# Reading the interface between a minibinder and a sigma-70 factor

The starting design is a 77-residue minibinder whose three helices lie against a largely helical surface of a DNA-directed RNA polymerase sigma-70 factor from Bacteroidota. Structures and binding changes alike come from a computational model's view of each variant, not from measurement.

Target sequence: MPESAEFIALLSQHRNIIHKVCNLYMDNSEQREDLFQEITLQAWKSYPHFKGDARFSTWLYRVALNTAITYFKKEQRRSAVVLATNFPETSDTPDPVQEQLMAMYKAIATLSKIDKALVMLYLEDYSYQEIGDMLGITANNVAVKMNRVKSRLKEESKKHYEPAQ

Starting design: SEAEVLVNWIRSAIRYVREKAKTRQIAMLAIFNAMLILEDYRDNYADTEEEKEIYDELYDELMELYKKKKKKDDDDD

Computed backbone of the complex, before any changes:
């Protein structure tokens, strides 16, 4: 029972991690709330096995990402609904940067769930070692995957370069 | 030149983040895309010292924007 109080305090301190993972995979608040609750449950169930050999934040990222990746098995849901809700309130003149960002977002949506997490963690400025600890792979494997993912995304981004020679 | 095209796109993305991106998610995506273009510029187009200096300036500017958006997220709670 002291573990219950300790867990609740640590989870409260690190809630932003869970929100970031929910935002990566879910587009609406109901789905994000459902995933948040599922991650919380899995973290609670796994906490007795947390030995403190990693930082709580690293462990929580690992639990949250594993839960989210297992929770969502349908990829096509992202293609239609996301476009309807997330983008554009600036309707009059399409900004070329905004059009390129929509293409990039669609390209990221085609990545595997692990590769999406890789992109998110990279953008949060985690080191390759830290990313590897969170994803359960080596830092070298992170570097290989990151180079491959960047190359795919560069190719998709380039499709929208007007007069790219 | 293609080098100038890439630089112009990166600067347009920076302006978009500062002036038009309505959500943190859109801003972070714009920064990420700009960083990809900047890496392409570095690897394939930046040959002269002046072009390498442009890389450094754009990189610093993108990282500053990134840190502002990250810091704002941390401060919201």
């Amino acid at each position: 029972m002291p573990e219950s109080a300790e867990f609740i305090a640590l989870l409260s301190q690190h809630r932003n991690i869970i929100h970031k993972v929910c935002n990566l995979y879910m587009d609406n608040s109901e789905q994000r709330e459902d995933l948040f609750q599922e991650i919380t449950l899995q973290a609670w169930k796994s906490y007795p096995h947390f030995k403190g050999d990693a930082r709580f934040s690293t462990w929580l990222y690992r639990v949250a990402l594993n839960t989210a990746i297992t929770y969502f098995k349908k990829e096509q849901r992202r293609s239609a609904v996301v476009l309807a809700t997330n983008f554009p309130e600036t309707s009059d003149t399409p900004d070329p940067v905004q059009e390129q960002l929509m293409a990039m977002y669609k390209a990221i949506a085609t990545l595997s769930k692990i590769d999406k997490a890789l992109v998110m963690l990279y953008l949060e400025d985690y080191s390759y070692q830290e990313i590897g600890d969170m994803l359960g792979i080596t830092a070298n494997n992170v570097a290989v995957k990151m180079n491959r993912v960047k190359s795919r995304l560069k190719e998709e981004s380039k499709k929208h370069y007007e007069p790219a020679q | 030149s293609e080098a100038e095209v890439l630089v112009n796109w990166i600067r347009s993305a920076i302006r978009y983040v500062r002036e038009k991106a309505k959500t943190r998610q859109i801003a972070m995506l714009a920064i990420f895309n700009a960083m990809l273009i900047l890496e392409d510029y570095r690897d394939n187009y930046a040959d002269t010292e002046e072009e390498k200096e442009i890389y450094d300036e754009l990189y610093d500017e993108l990282m500053e924007l990134y840190k502002k958006k990250k810091k704002k997220d941390d401060d919201d709670d």

Binder helix 1 rests Trp9 and Tyr16 against the target around Val97. Helix 2 lays Leu29, Phe32 and Leu36 across target residues including Leu101, Leu123 and Leu153, while its Asn33 hydrogen-bonds to target Gln100 and Ser157. Helix 3 reaches the target's acidic Glu124 and Asp125.

Each candidate is made from, and compared with, the parent sequence, meaning the best design so far. Mutations are always in the binder.

## The charged flanks

Q: What happens when we mutate glutamate 39 to lysine in helix 2?

A: Predicted affinity decreases sharply, and the parent sequence stays. Glu39 forms salt bridges with target Lys150 and Lys154, whereas the variant cannot be placed reliably on the target. A positive charge facing those lysines probably repels them.

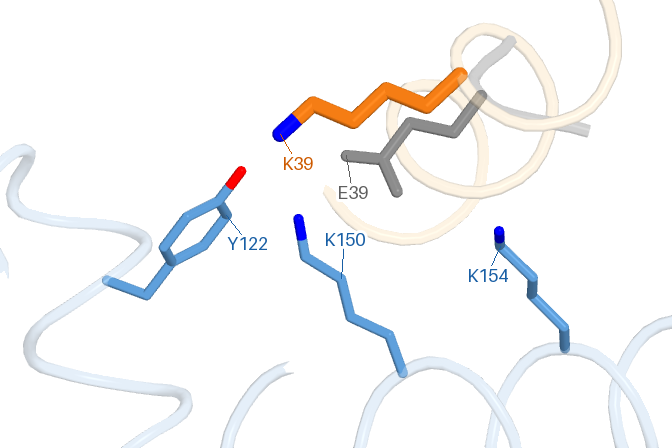
Glutamate 39 to lysine is overlaid on the parent's pose, with the old side chain gray, the new one orange, and target Tyr122, Lys150 and Lys154 blue. Only one of the repeated predictions is pictured each time, with dashes for its possible hydrogen bonds; the text follows the consensus of the predictions, so the two can differ.

Q: And if we mutate tyrosine 66 to lysine in helix 3?

A: Predicted binding is much stronger, and this candidate becomes the parent sequence. Tyr66 hydrogen-bonds to the backbone of target Leu123 and Asp125. Lys66 gives up those bonds but still lies against Asp125 and forms a salt bridge with it, while binder Phe32 gains contact with target Lys150. A flexible, positive side chain seems well suited to this acidic spot.

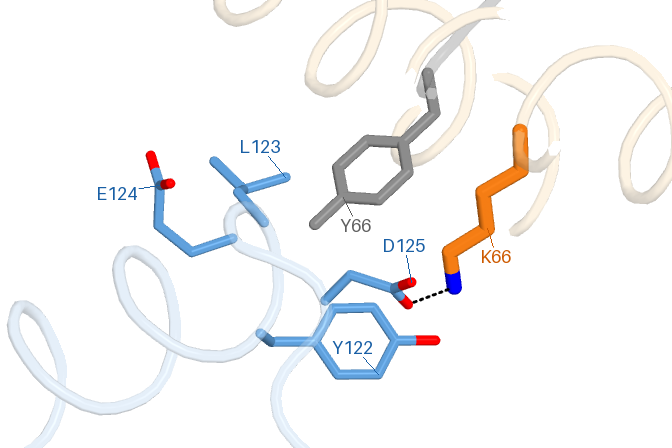
Tyrosine 66 to lysine is shown beside target Leu123, Glu124 and Asp125.

Q: What would you expect from glutamine 25 to aspartate, early in helix 2?

A: Computed binding is about the same, so the mutation is set aside. Gln25 only grazes target Leu83 and Tyr105. Asp25 makes a salt bridge with the target's Lys20 but also approaches its Glu124, so attraction and repulsion may cancel in this setting.

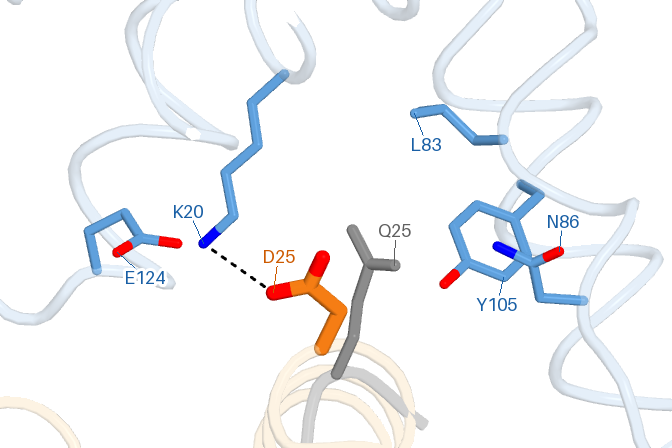
Glutamine 25 to aspartate appears with target Lys20, Leu83, Tyr105 and Glu124.

Q: One turn along, how does methionine 28 to lysine fare?

A: It is predicted to be tolerated, without a gain, and the parent sequence stands. Met28 brushes target Leu123 and Asp125, while Lys28 forms salt bridges with Glu124 and Asp125. Pairing charges means partly stripping them of water, which may offset the attraction.

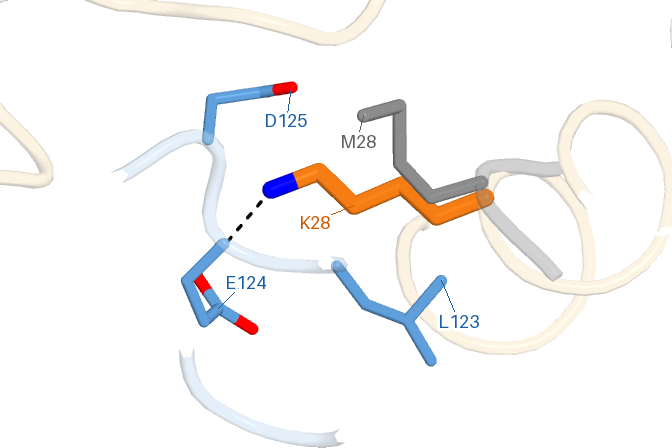
Methionine 28 to lysine is drawn near target Leu123, Glu124 and Asp125.

Q: In helix 1, what about lysine 20 to arginine?

A: Predicted affinity hardly moves, and lysine stays. Either side chain forms a salt bridge with target Asp95, which suggests that both forms of positive charge do the same job.

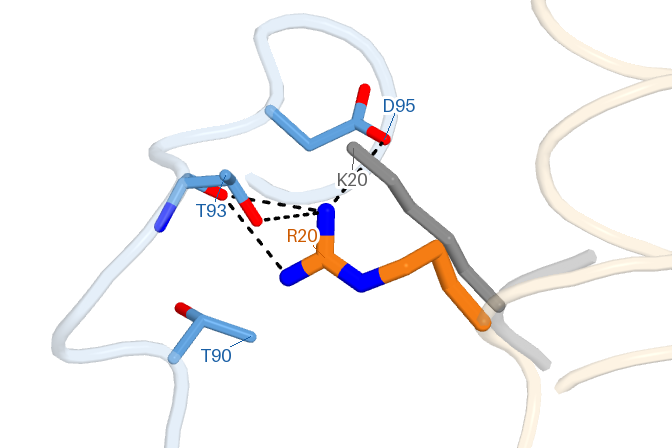
Binder lysine 20 to arginine is shown with target Thr90, Thr93 and Asp95.

Q: Back in helix 3, what follows from lysine 66 to valine?

A: Computed binding goes down, so Lys66 remains. The short, neutral valine cannot keep the salt bridge and scarcely reaches target Asp125. Taken with the tyrosine comparison, this suggests that the position benefits from positive charge on a long side chain.

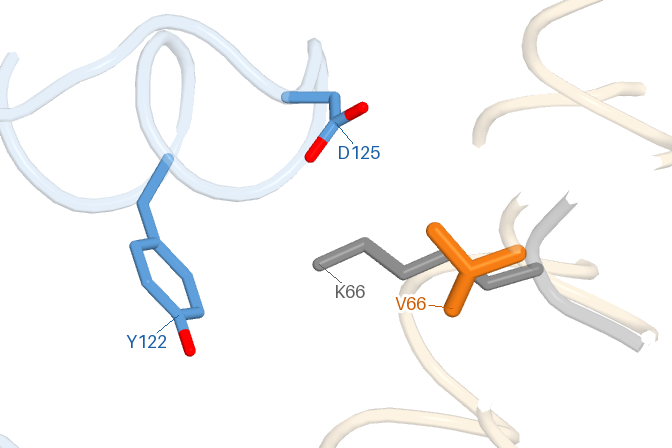
Lysine 66 to valine appears beside target Tyr122 and Asp125.

## The face of helix 2

Q: Suppose we combine leucine 6 to valine in helix 1 with leucine 29 to isoleucine and aspartate 43 to glutamate in helix 2?

A: The combination is predicted to be very damaging and is dropped. Val6 loses most of leucine's contact with target Tyr161. Ile29 keeps target Tyr105 but trades Leu101 for Met104 and Ile108, and neither residue at 43 holds a lasting contact. Among other rearrangements, binder Glu39 loses its bridge to target Lys154. Valine and isoleucine branch close to the backbone and may fit these helical sites less well than leucine, but no single mutation can be blamed.

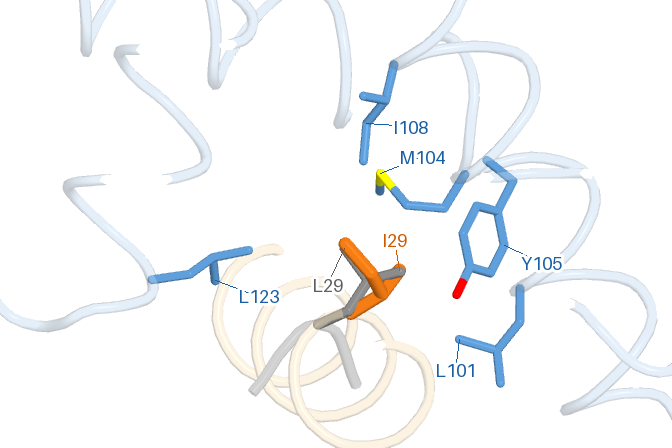
Leucine 29 to isoleucine is shown among target Leu101, Met104, Tyr105 and Ile108.

Q: How does the design respond to isoleucine 26 to glutamate, near the start of helix 2?

A: Predicted binding is essentially unchanged, and isoleucine is retained. Ile26 leans on Phe87 in a target loop, whereas Glu26 only skims target Leu101 and Tyr105. The loop contact apparently contributes little.

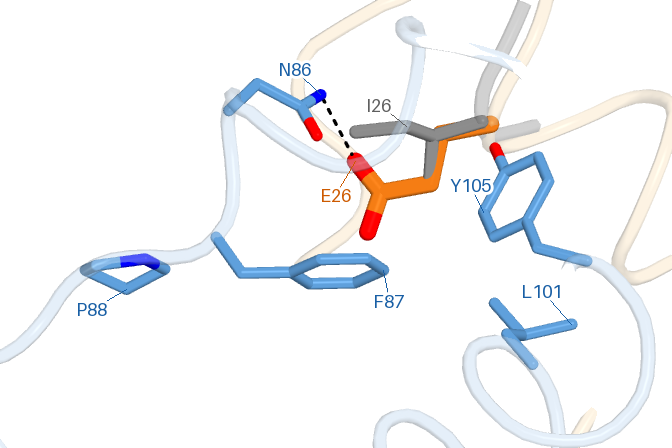
Isoleucine 26 to glutamate is drawn with target Phe87, Leu101 and Tyr105.

Q: Further along that helix, what does leucine 36 to glycine do?

A: It is predicted to weaken binding greatly and is not kept. Leu36 nestles against target Lys150, Leu153 and Lys154, and glycine keeps none of these contacts. The binder shifts, its Ile37 leaves target Tyr161, and its Glu39 loses the bridge to Lys154. Leucine probably anchors the helix against Leu153 and the lysines' hydrocarbon stems, though glycine may also loosen the helix itself.

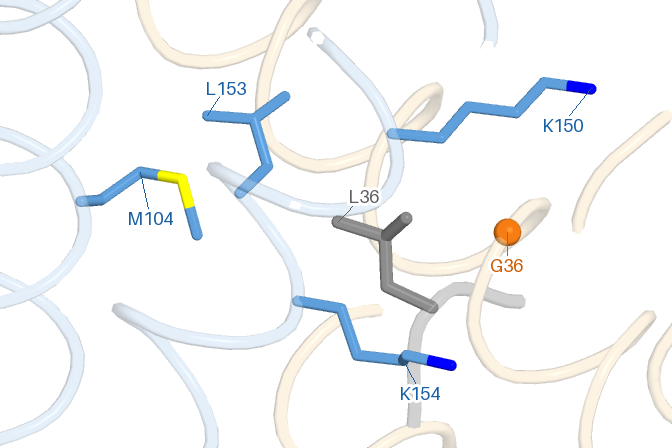
Leucine 36 to glycine appears with target Met104, Lys150, Leu153 and Lys154.

Q: What comes of methionine 28 to lysine and isoleucine 37 to methionine in helix 2, with lysine 69 to glutamate in helix 3?

A: Predicted affinity increases, and all three mutations enter the parent sequence. Lys28 replaces methionine's faint contacts with a salt bridge to target Glu124, although it sits near the target's Lys20 and binder Arg24 loses its own bridge to Glu124. Met37 rests on target Tyr161 as isoleucine does, and position 69 has no stable contact either way. Lys28 alone makes no predicted difference, so the other mutations or the combination probably matter, but the contacts do not show how.

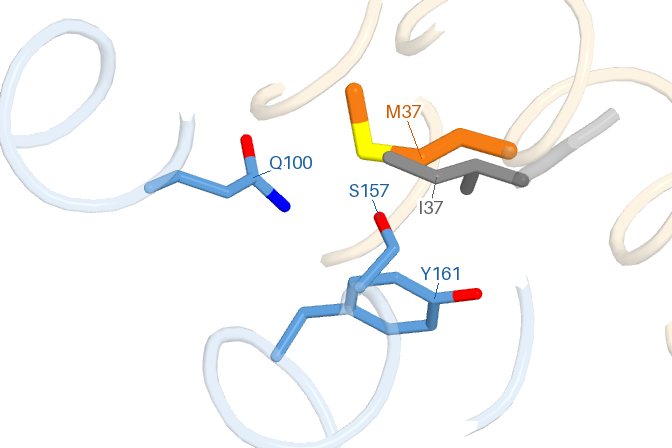
Isoleucine 37 to methionine is shown near target Gln100, Ser157 and Tyr161.

## Where helices 1 and 2 meet the target

Q: In helix 1, what is the effect of alanine 13 to threonine?

A: Computed binding holds level, and alanine stays. Thr13 sits against target Val97, which alanine hardly reaches. Meanwhile binder Trp9 loses Val97 and gains a hydrogen bond to target Gln100, so contact may simply be redistributed.

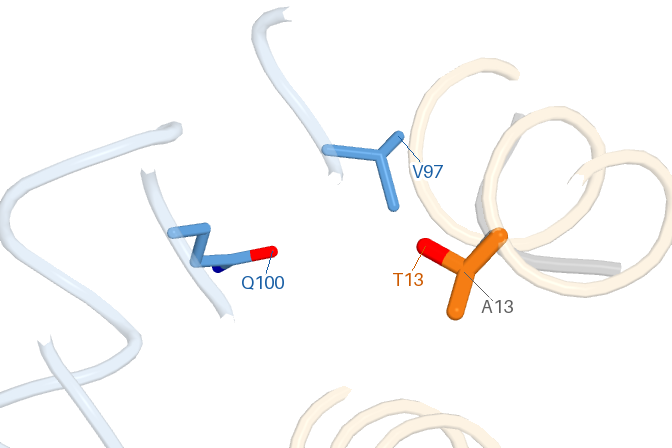
Alanine 13 to threonine is drawn beside target Val97 and Gln100.

Q: Returning to helix 2, what about isoleucine 26 to glutamine?

A: The mutation is predicted to be neutral and is not adopted. Like glutamate, glutamine gives up target Phe87 for glancing contact with Leu101 and Tyr105. Both results suggest that position 26 need not be hydrophobic.

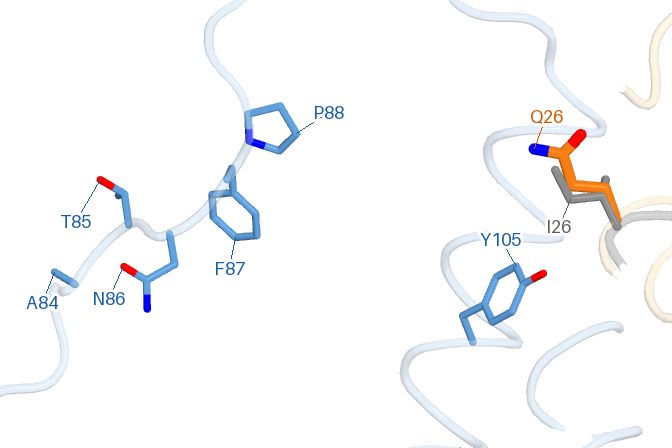
Isoleucine 26 to glutamine appears with target Asn86, Phe87, Pro88 and Tyr105.

Q: How does a candidate fare with alanine 13 to isoleucine and lysine 20 to glutamate in helix 1, plus leucine 29 to glutamate in helix 2?

A: Predicted binding is far weaker, and the parent sequence stands. Ile13, like alanine, only grazes target Val97. Glu20 replaces the salt bridge to target Asp95 with a like-charge pairing, and binder Tyr16 loses contact with Asp95 and a hydrogen bond to target Gln98. Glu29 touches target Ala84 and hydrogen-bonds to Tyr105, but leaves Leu101. Repulsion at 20 and a charge in greasy surroundings at 29 are both plausible causes, which this candidate cannot separate.

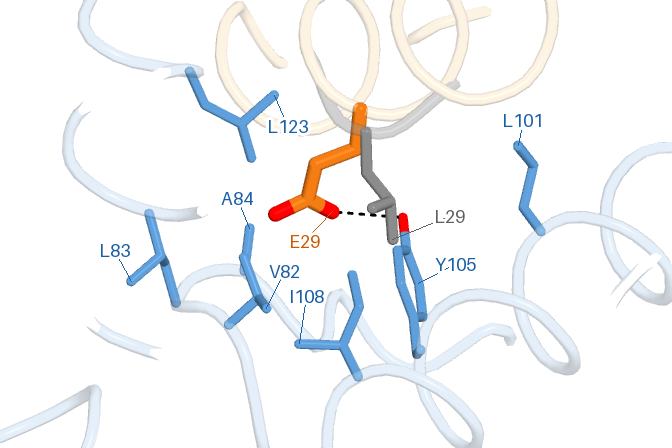
Leucine 29 to glutamate is shown among target Ala84, Leu101, Tyr105 and Ile108.

Q: Now take valine 5 to asparagine in helix 1, with leucine 29 to methionine and glutamate 39 to aspartate in helix 2. What do you expect?

A: Predicted affinity stays about the same, and none is carried forward. Asn5 hydrogen-bonds to the backbone of target Tyr161, a residue that valine only brushes. Met29 keeps target Tyr105 and exchanges Leu101 for Ile108. The shorter Asp39 loses the salt bridges to target Lys150 and Lys154. Unless the other mutations compensate, those bridges seem dispensable, which points to repulsion as the trouble with lysine at 39.

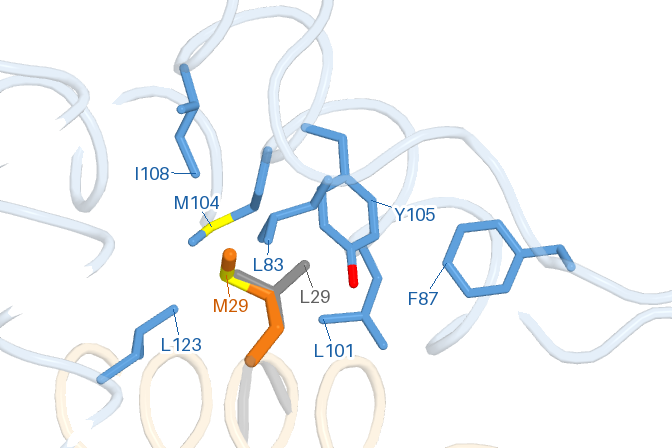
Leucine 29 to methionine is drawn with target Leu101, Met104, Tyr105 and Ile108.

Q: What about leucine 6 to glutamate in helix 1, lysine 22 to leucine in the following loop, and methionine 37 to phenylalanine in helix 2?

A: Together they are predicted to weaken binding, and they are dropped. Glu6 exchanges packing against target Tyr161 for a backbone hydrogen bond, and Phe37 moves from Tyr161 to target Ser157 and Lys158. Leu22 touches target Pro88 just as lysine does, while target Lys154 switches its salt bridge from binder Glu39 to Asp40. Reduced nonpolar contact around Tyr161 may explain the decline, though no mutation is tested alone.

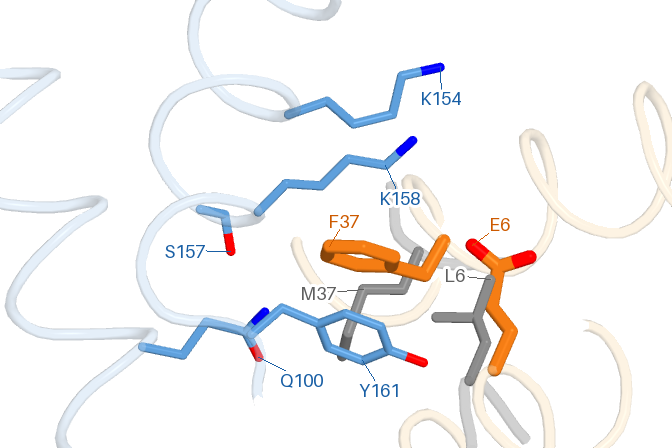
Methionine 37 to phenylalanine and leucine 6 to glutamate appear with target Ser157, Lys158 and Tyr161.

Q: On the present parent sequence, what does glutamine 25 to aspartate do in helix 2?

A: Computed binding goes up, and the mutation is kept. Where Gln25 skims target Leu83, Asp25 lies against the target's Lys20 and forms a salt bridge, still close to its Glu124. The binder's tail also engages: Asp74 and Asp77 bridge to target Arg55, and Asp77 hydrogen-bonds to Ser57. The same mutation is neutral in the earlier background. One possibility is that binder Lys28, now paired with Glu124, eases the repulsion, while Asp25 offsets the closeness of Lys28 to the target's Lys20.

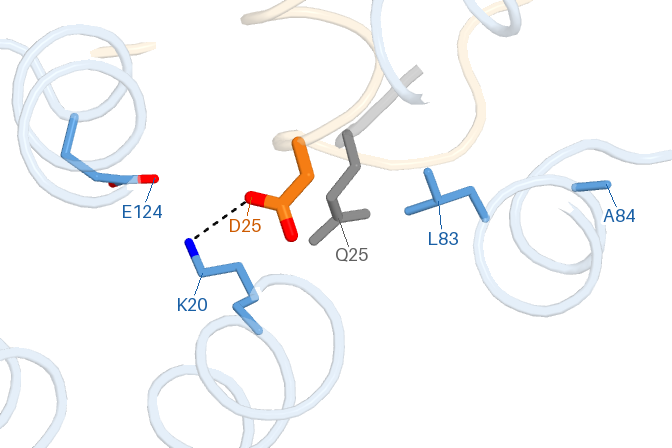
Glutamine 25 to aspartate is shown beside target Lys20, Leu83, Ala84 and Glu124.

## The whole interface

That last candidate is the best overall, with a confidently modelled interface and much stronger predicted binding than the start. It carries glutamine 25 to aspartate, methionine 28 to lysine, isoleucine 37 to methionine, tyrosine 66 to lysine and lysine 69 to glutamate.

Final design: SEAEVLVNWIRSAIRYVREKAKTRDIAKLAIFNAMLMLEDYRDNYADTEEEKEIYDELYDELMELKKKEKKKDDDDD

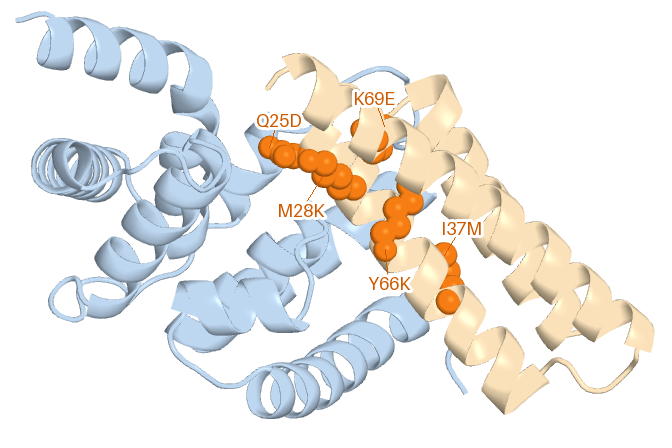
The final complex shows the target in pale blue and the binder in pale orange, with side chains that differ from the start as orange spheres.

The predictions favor a nonpolar core of contacts: binder Leu36 against target Leu153 and its neighboring lysines, leucine or perhaps methionine at 29 against target Tyr105, and Leu6 and Met37 around target Tyr161. Binder Trp9, Tyr16, Phe32 and Asn33 also sit at the heart of the modelled interface, though no candidate tests them.

Around that core, they favor complementary charge, most clearly binder Lys66 opposite target Asp125. Lysine or arginine at binder position 20 suits target Asp95, an acid at 39 suits target Lys150 and Lys154, and binder Asp25 helps in the background containing Lys28, Met37 and Glu69. Position 26 accepts polar side chains.

They disfavor lysine at binder position 39, glycine at 36 and valine at 66. Less certainly, because the evidence comes from combined mutations, they also argue against acids at 20 and 29, isoleucine at 29, and substitutions that withdraw nonpolar contact from target Tyr161.